Interviewer: The target is the Clp protease ClpP from Roseibium sp. RKSG952.

Target sequence: MTLYMKIGGRPALEQALVELRFKLRADAGFSFLTQPEHYLSNGDLCEFLVFLCGGAPLYEGLPVNVVFGPLCPTHDAFDAFSGHLARSVCKGDIQVENDIVDLLNKVRPSILPGNTDAALANSGDVAEQVMH

Starting minibinder: MRRRRREMIAWFRAIYARSGNPAAIREFEALERAFEEADSDEERRRYYRQLNQDFLSLLDSLPRSR

Predicted complex (target, then binder):
């Protein structure tokens, strides 16, 4: 049974992203996000999580750095985001929570190194990177 | 679409590079080359799908943080 099936599929991930809005607003470490729902409602965020969990055969959305960069600008933000997401999805199942945290940790280095302001500053616009 | 796929392939490459798995890296590079040299969009999509599936397999093989 895939992790995707264990968590309840796309509806579970969508609900977790809704719950995450409240968790990020309540977390002082995310005070830099004035409108967390703006970034959490990005459909490609959900599609990437669906792909990682084994729910889709491929991912064709925006570059992962573009999707995660605004939410996770630092390792500390990534750790907190990962924990909040895992708790929202697992519904009290600690094994599922740990599996989600582990999965996100495997991709963490590639999310952060490629999302620096210097890399985005060359384009001057996140939308321009989407067009490439 | 091709540019988005190239950006994702580059993202996969970064994870392969840190994996410590030379055989997986060689297989990845062969598929990357096949994707770039493909003669049709249908063929490119098939290679891209394989790159995605091989990536998920790589993740399963990586050590857990626990």
């Amino acid at each position: 049974m895939t992790l995707y099936m264990k968590i309840g599929g796309r509806p579970a991930l969508e609900q977790a992203l809704v719950e995450l809005r409240f968790k990020l607003r309540a977390d002082a470490g995310f005070s830099f996000l004035t409108q967390p729902e703006h970034y959490l409602s990005n459909g490609d965020l959900c599609e990437f999580l669906v792909f990682l969990c084994g729910g889709a055969p491929l991912y064709e959305g925006l570059p992962v750095n573009v999707v995660f960069g605004p939410l996770c600008p630092t390792h500390d933000a990534f750790d907190a985001f990962s924990g909040h997401l895992a708790r929202s999805v697992c519904k009290g199942d600690i094994q599922v929570e740990n599996d989600i945290v582990d999965l996100l940790n495997k991709v963490r280095p590639s999310i952060l190194p490629g999302n620096t302001d210097a890399a985005l500053a060359n384009s001057g616009d996140v939308a321009e990177q989407v067009m490439h | 679409m091709r540019r988005r796929r190239r950006e994702m392939i580059a993202w996969f490459r970064a994870i392969y590079a840190r994996s410590g798995n030379p055989a997986a890296i060689r297989e990845f590079e062969a598929l990357e080359r096949a994707f770039e040299e493909a003669d049709s969009d249908e063929e490119r999509r098939r290679y891209y799908r394989q790159l995605n599936q091989d990536f998920l397999s790589l993740l399963d093989s990586l050590p857990r943080s626990r």

Designer: All structures and binding effects here are computed, and none are measured.

Interviewer: What do the binder mutations Met1Lys and Tyr48Trp do?

Designer: They are predicted to diminish binding. Position 1 makes no lasting contact either way. Tyr48, in helix 3, hydrogen-bonds to the backbone of target Tyr59, whereas tryptophan only grazes that loop, so the lost bond is the likely cost. The starting design remains the template, the best so far.

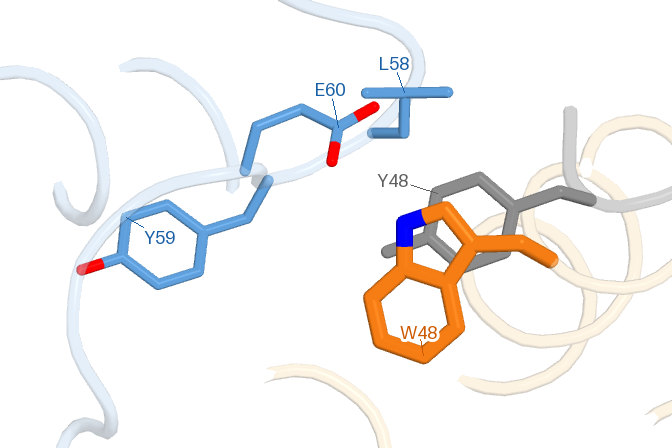
Tyr48Trp beside target Leu58, Tyr59 and Glu60, with the old side chain gray, the new one orange and target residues blue. Each close-up shows one of several predicted models, with close polar atoms joined by dashes; the text goes by what most predictions agree on, which may be fewer bonds.

Interviewer: What about Phe12His, Leu62Phe and Arg66Asn?

Designer: This design comes out far behind in the prediction. His12 loses a faint touch on target Phe51, Phe62 rests on target Lys106 as leucine does, and Asn66 skims the surface. These small differences don't explain the drop.

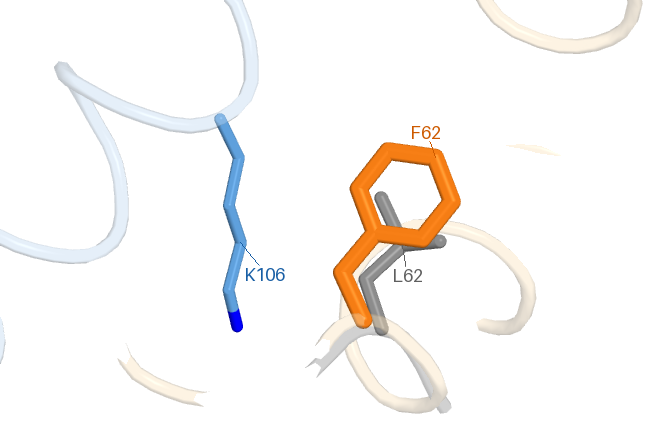
Leu62Phe beside target Lys106.

Interviewer: And Arg4Asp, Trp11Ala and Arg13Lys?

Designer: They are computed to be strongly unfavorable, and the binder shifts. Trp11, in helix 1, lies against target Phe48, Val64, Val107 and Ser110 and hydrogen-bonds to the serine's backbone. Alanine probably leaves that largely hydrophobic patch uncovered. Asp4 also loses arginine's hold on the target's Glu60 loop, while position 13 stays out of contact.

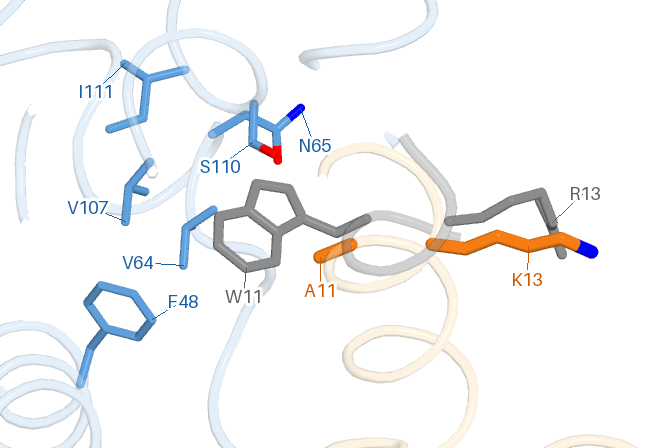
Trp11Ala and Arg13Lys, with target Phe48, Val64, Val107 and Ser110.

Interviewer: How do Met8Leu, Trp11Leu and Asn52Tyr fare?

Designer: They are predicted to diminish binding sharply. Both leucines find hydrophobic partners, but neither reaches target Val64. Tyr52 trades asparagine's hydrogen bond to the target's Tyr59 backbone for bonds to Phe51 and Ala56. The binder moves, and its Arg5 loses a salt bridge to target Glu60. The new contacts apparently cannot replace the original fit.

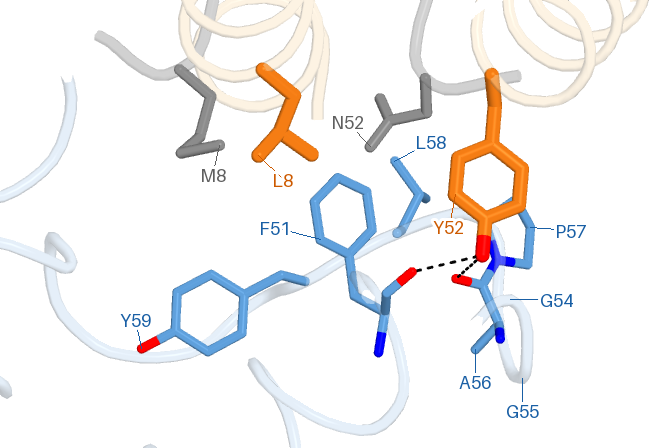
Asn52Tyr and Met8Leu near target Phe51, Ala56, Leu58 and Tyr59.

Interviewer: Suppose the template takes Tyr48Phe, Leu56Ala and Arg64Gly.

Designer: That is predicted to be highly deleterious, with no reliable binding arrangement. It removes the hydroxyl that bonds to target Tyr59, the leucine covering target Phe51, and the arginine pairing with target Asp99 and Asp102. Any of these could matter.

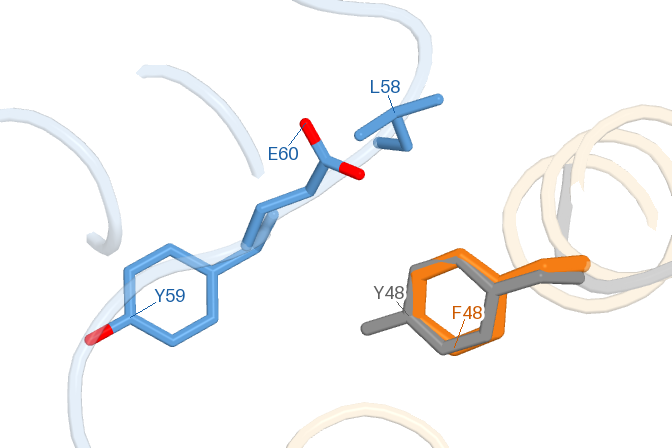
Tyr48Phe with target Leu58, Tyr59 and Glu60.

Interviewer: What happens with Met8Phe and Ile15Ala?

Designer: The pair is predicted to boost binding and becomes the template. In helix 1, Phe8 keeps methionine's contacts with target Tyr59 and Val64 and adds Phe48 and Phe51. Ala15 gives up isoleucine's packing on target Val107 and Ser110. A ring nestling among aromatics plausibly drives the gain, though neither mutation is tested alone.

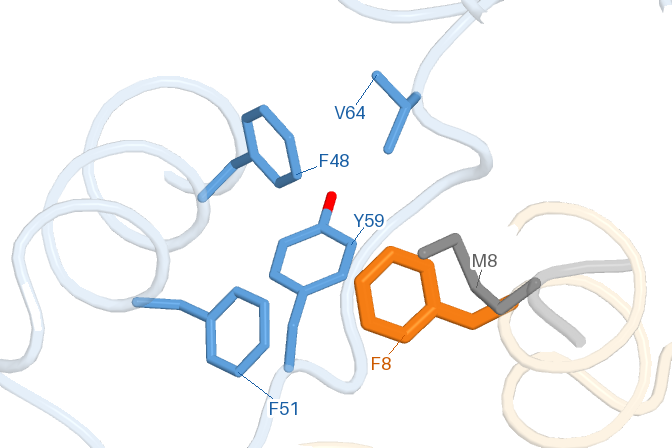
Met8Phe among target Phe48, Phe51, Tyr59 and Val64.

Interviewer: Next come Arg4Thr, Phe8Met and Arg66Tyr.

Designer: These fall far behind in the prediction, and the binder's placement is uncertain. Position 8 loses its ring, and threonine may be too short to reach target Gly61 and Leu62 as Arg4 does. Arg66 has only a glancing contact to lose.

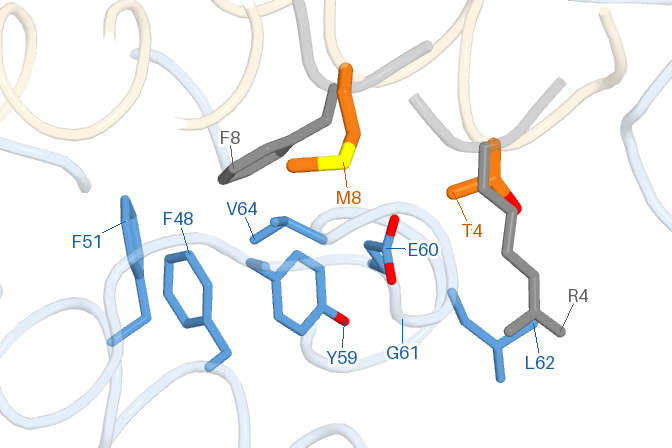
Phe8Met and Arg4Thr overlaid on the template's pose, near target Phe48, Phe51, Gly61 and Leu62.

Interviewer: And Glu7Lys, Arg49Val and Leu56Asn?

Designer: The set is computed to be very unfavorable, without a trustworthy pose. In the template, Glu7 brushes target Pro63, Arg49 leans on target Pro57, and Leu56 covers target Phe51 and Leu52. Polar asparagine probably suits that greasy surface poorly.

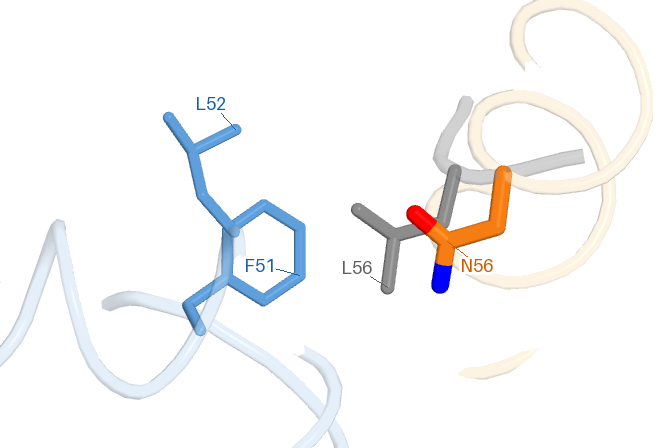
Leu56Asn overlaid on the template's pose, by target Phe51 and Leu52.

Interviewer: What of Trp11Asp, Asn52Phe and Leu59Asp?

Designer: They are predicted to be severely deleterious, and no convincing complex forms. Trp11 and Leu59 both cover target Val107, where burying negative charges is likely costly. Phenylalanine also lacks the amide with which Asn52 bonds to the target backbone.

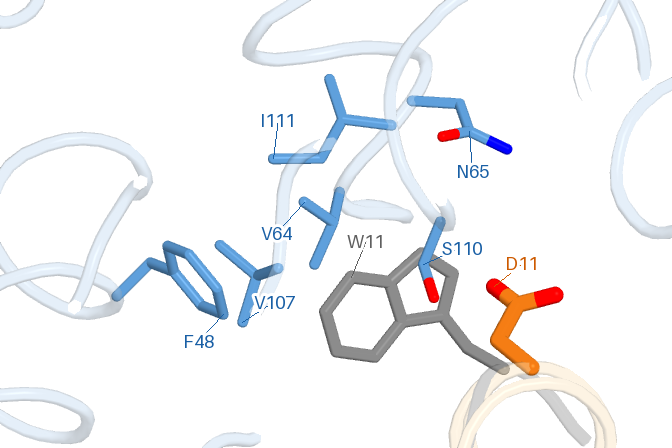
Trp11Asp overlaid on the template's pose, with target Phe48, Val64, Val107 and Ser110.

Interviewer: How about Arg4Tyr, Phe12Ile and Ala14His?

Designer: This design comes out ahead in the prediction and is the new template. Tyr4, just before helix 1, keeps arginine's packing on target Gly61 and Leu62, adds Pro63, and makes a backbone-to-backbone hydrogen bond with Glu60. His14 reaches target Leu120, while position 12 stays off the interface. Broader coverage at 4 and 14 may outweigh a lost salt bridge between binder Arg45 and target Glu60.

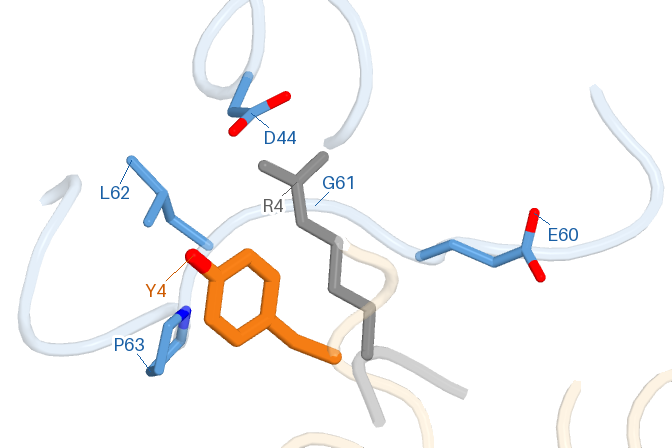
Arg4Tyr along target Glu60, Gly61, Leu62 and Pro63.

Interviewer: What do Arg6Met, Asn52Phe and Leu56Met give?

Designer: A large predicted drop in binding, with no dependable pose. Arg6 has no lasting target contact, and methionine keeps position 56 hydrophobic. Losing Asn52's bond to target Tyr59 is a reasonable suspect, though the mutation is not isolated.

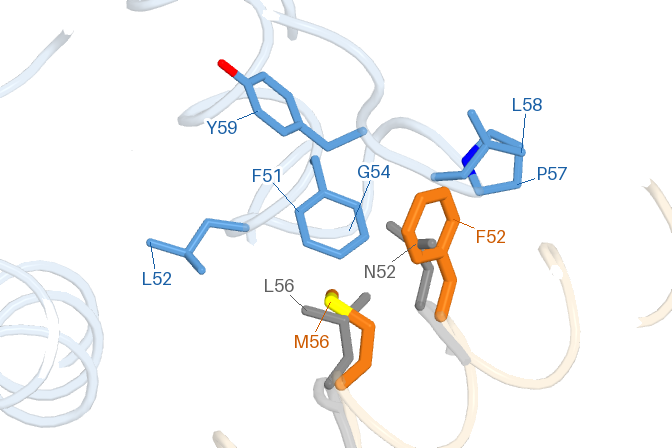
Asn52Phe and Leu56Met overlaid on the template's pose, near target Phe51, Leu52, Leu58 and Tyr59.

Interviewer: And Tyr4Met with Ala15Pro?

Designer: The pair is computed to be unfavorable. Met4 retains only target Leu62 from tyrosine's contacts, and the backbone bond to Glu60 disappears. Pro15 grazes target Ser110 as alanine does, but proline may strain helix 1.

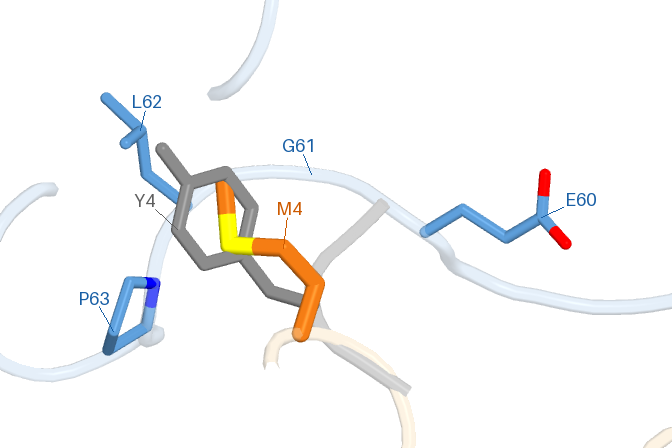
Tyr4Met beside target Glu60, Gly61, Leu62 and Pro63.

Interviewer: Consider Arg6Lys, Arg13Tyr and Ala15Leu.

Designer: Predicted binding diminishes greatly. Positions 6 and 13 remain out of contact. Leu15 gains packing on target Val107 and Ser110, yet the binder shifts and its Arg5 loses the salt bridge to target Glu60. Extra bulk at 15 may disturb this template's fit, although the starting design accommodates isoleucine.

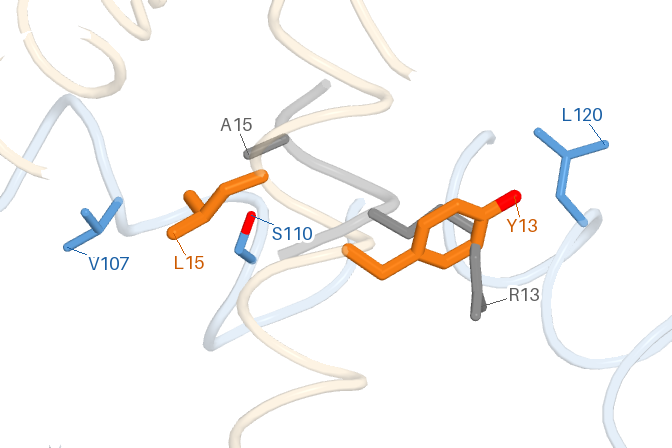
Ala15Leu and Arg13Tyr, with target Val107, Ser110 and Leu120.

Interviewer: What follows from Phe8Asp, Arg49Lys and Gln53Arg?

Designer: They land far behind in the prediction, with the pose unresolved. Aspartate would put a charge into the target's aromatic cluster, probably the main penalty. Arg49's packing and Gln53's hydrogen bond, both at target Pro57, are also at risk.

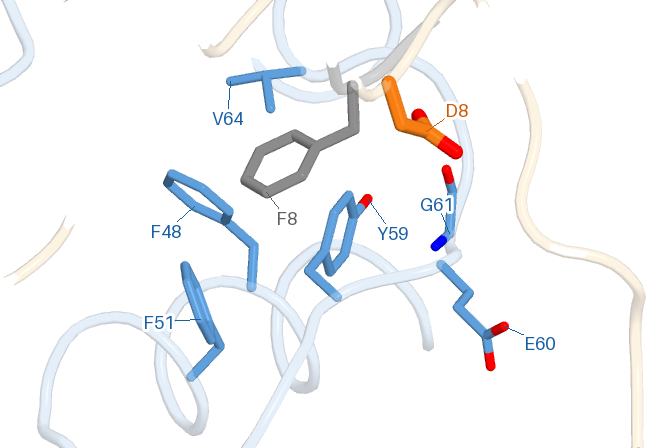
Phe8Asp overlaid on the template's pose, among target Phe48, Phe51, Tyr59 and Val64.

Interviewer: How about Arg18Val, Phe55Tyr and Ser65Arg?

Designer: They are predicted to be neutral, so the template stays. Val18 loses arginine's hydrogen bond to target Ser110 and most of its contact with Pro109. Arg65 loses serine's bond to target Asn105, while Tyr55 still lies on target Phe51. Binder Trp11 also loses its Ser110 bond but gains target Ile111. These hydrogen bonds seem dispensable here.

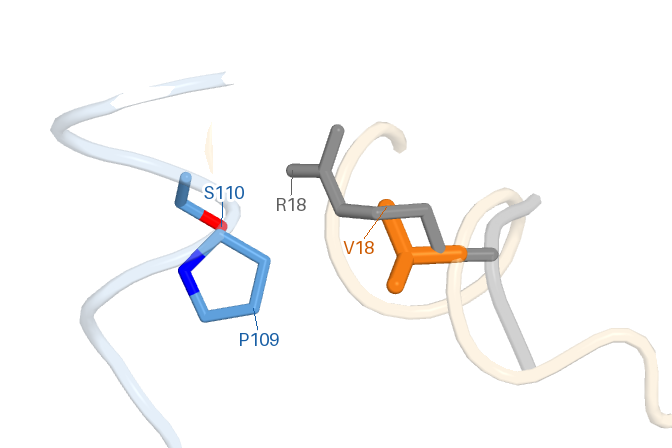
Arg18Val beside target Pro109 and Ser110.

Interviewer: And Tyr4Trp with Arg44Trp?

Designer: That is computed to be strongly unfavorable, and the binder has no clear placement. Tryptophan may be too bulky where Tyr4 fits the target's Glu60 loop. Arg44 has no lasting target contact, but replacing it could affect the binder itself.

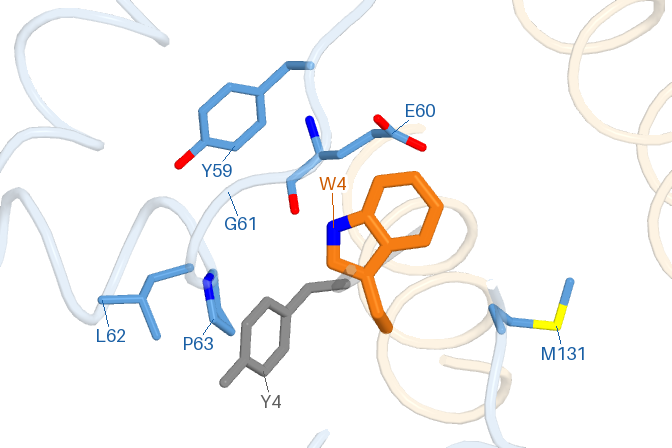
Tyr4Trp overlaid on the template's pose, along target Glu60, Gly61, Leu62 and Pro63.

Interviewer: What about Arg18Leu and Arg44Glu?

Designer: Predicted binding is essentially unchanged, and neither is kept. Leu18 holds on to target Pro109 without arginine's Ser110 bond, again suggesting that bond is optional. Glu44, like the arginine, stays clear of the target.

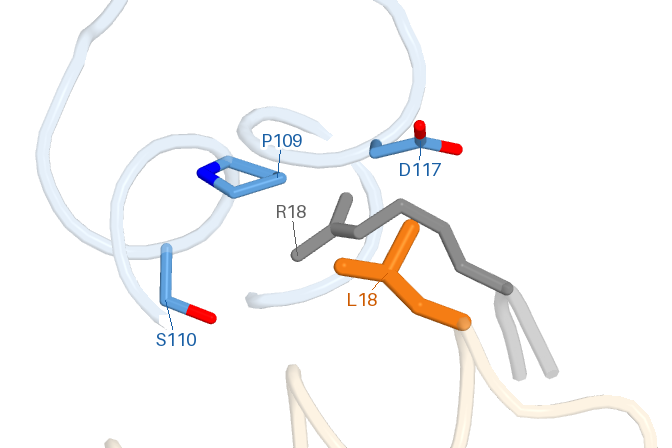
Arg18Leu near target Pro109 and Ser110.

Interviewer: Which design is best overall?

Designer: The one carrying Arg4Tyr, Met8Phe, Phe12Ile, Ala14His and Ile15Ala. It comes out far ahead of the start in the prediction, with a confidently modelled interface.

Final sequence: MRRYRREFIAWIRHAYARSGNPAAIREFEALERAFEEADSDEERRRYYRQLNQDFLSLLDSLPRSR

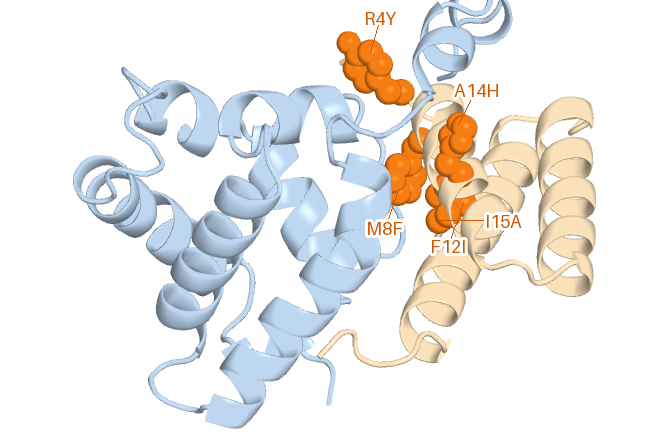
The final complex, with the target pale blue, the binder pale orange and side chains that differ from the start as orange spheres.

Interviewer: What does this target want from a binder?

Designer: The predictions favor aromatic binder residues Phe8 and Trp11 over the target's hydrophobic patch of Phe48, Phe51, Tyr59, Val64 and Val107, flanked by leucines at binder positions 56 and 59. The target's Pro57 to Pro63 loop offers backbone hydrogen bonds, met by binder Tyr48, Asn52 and Gln53, and a surface for binder Tyr4. Binder Arg5 and Arg64 pair with target Glu60 and Asp99. The best design also has histidine at 14 and a small side chain at 15, while 18, 55 and 65 appear tolerant.

The predictions disfavor charges in the hydrophobic patch, smaller residues at 11, aromatic rings at 52, and removing the hydroxyl at 48. Because every design combines mutations, each single-position preference is an inference.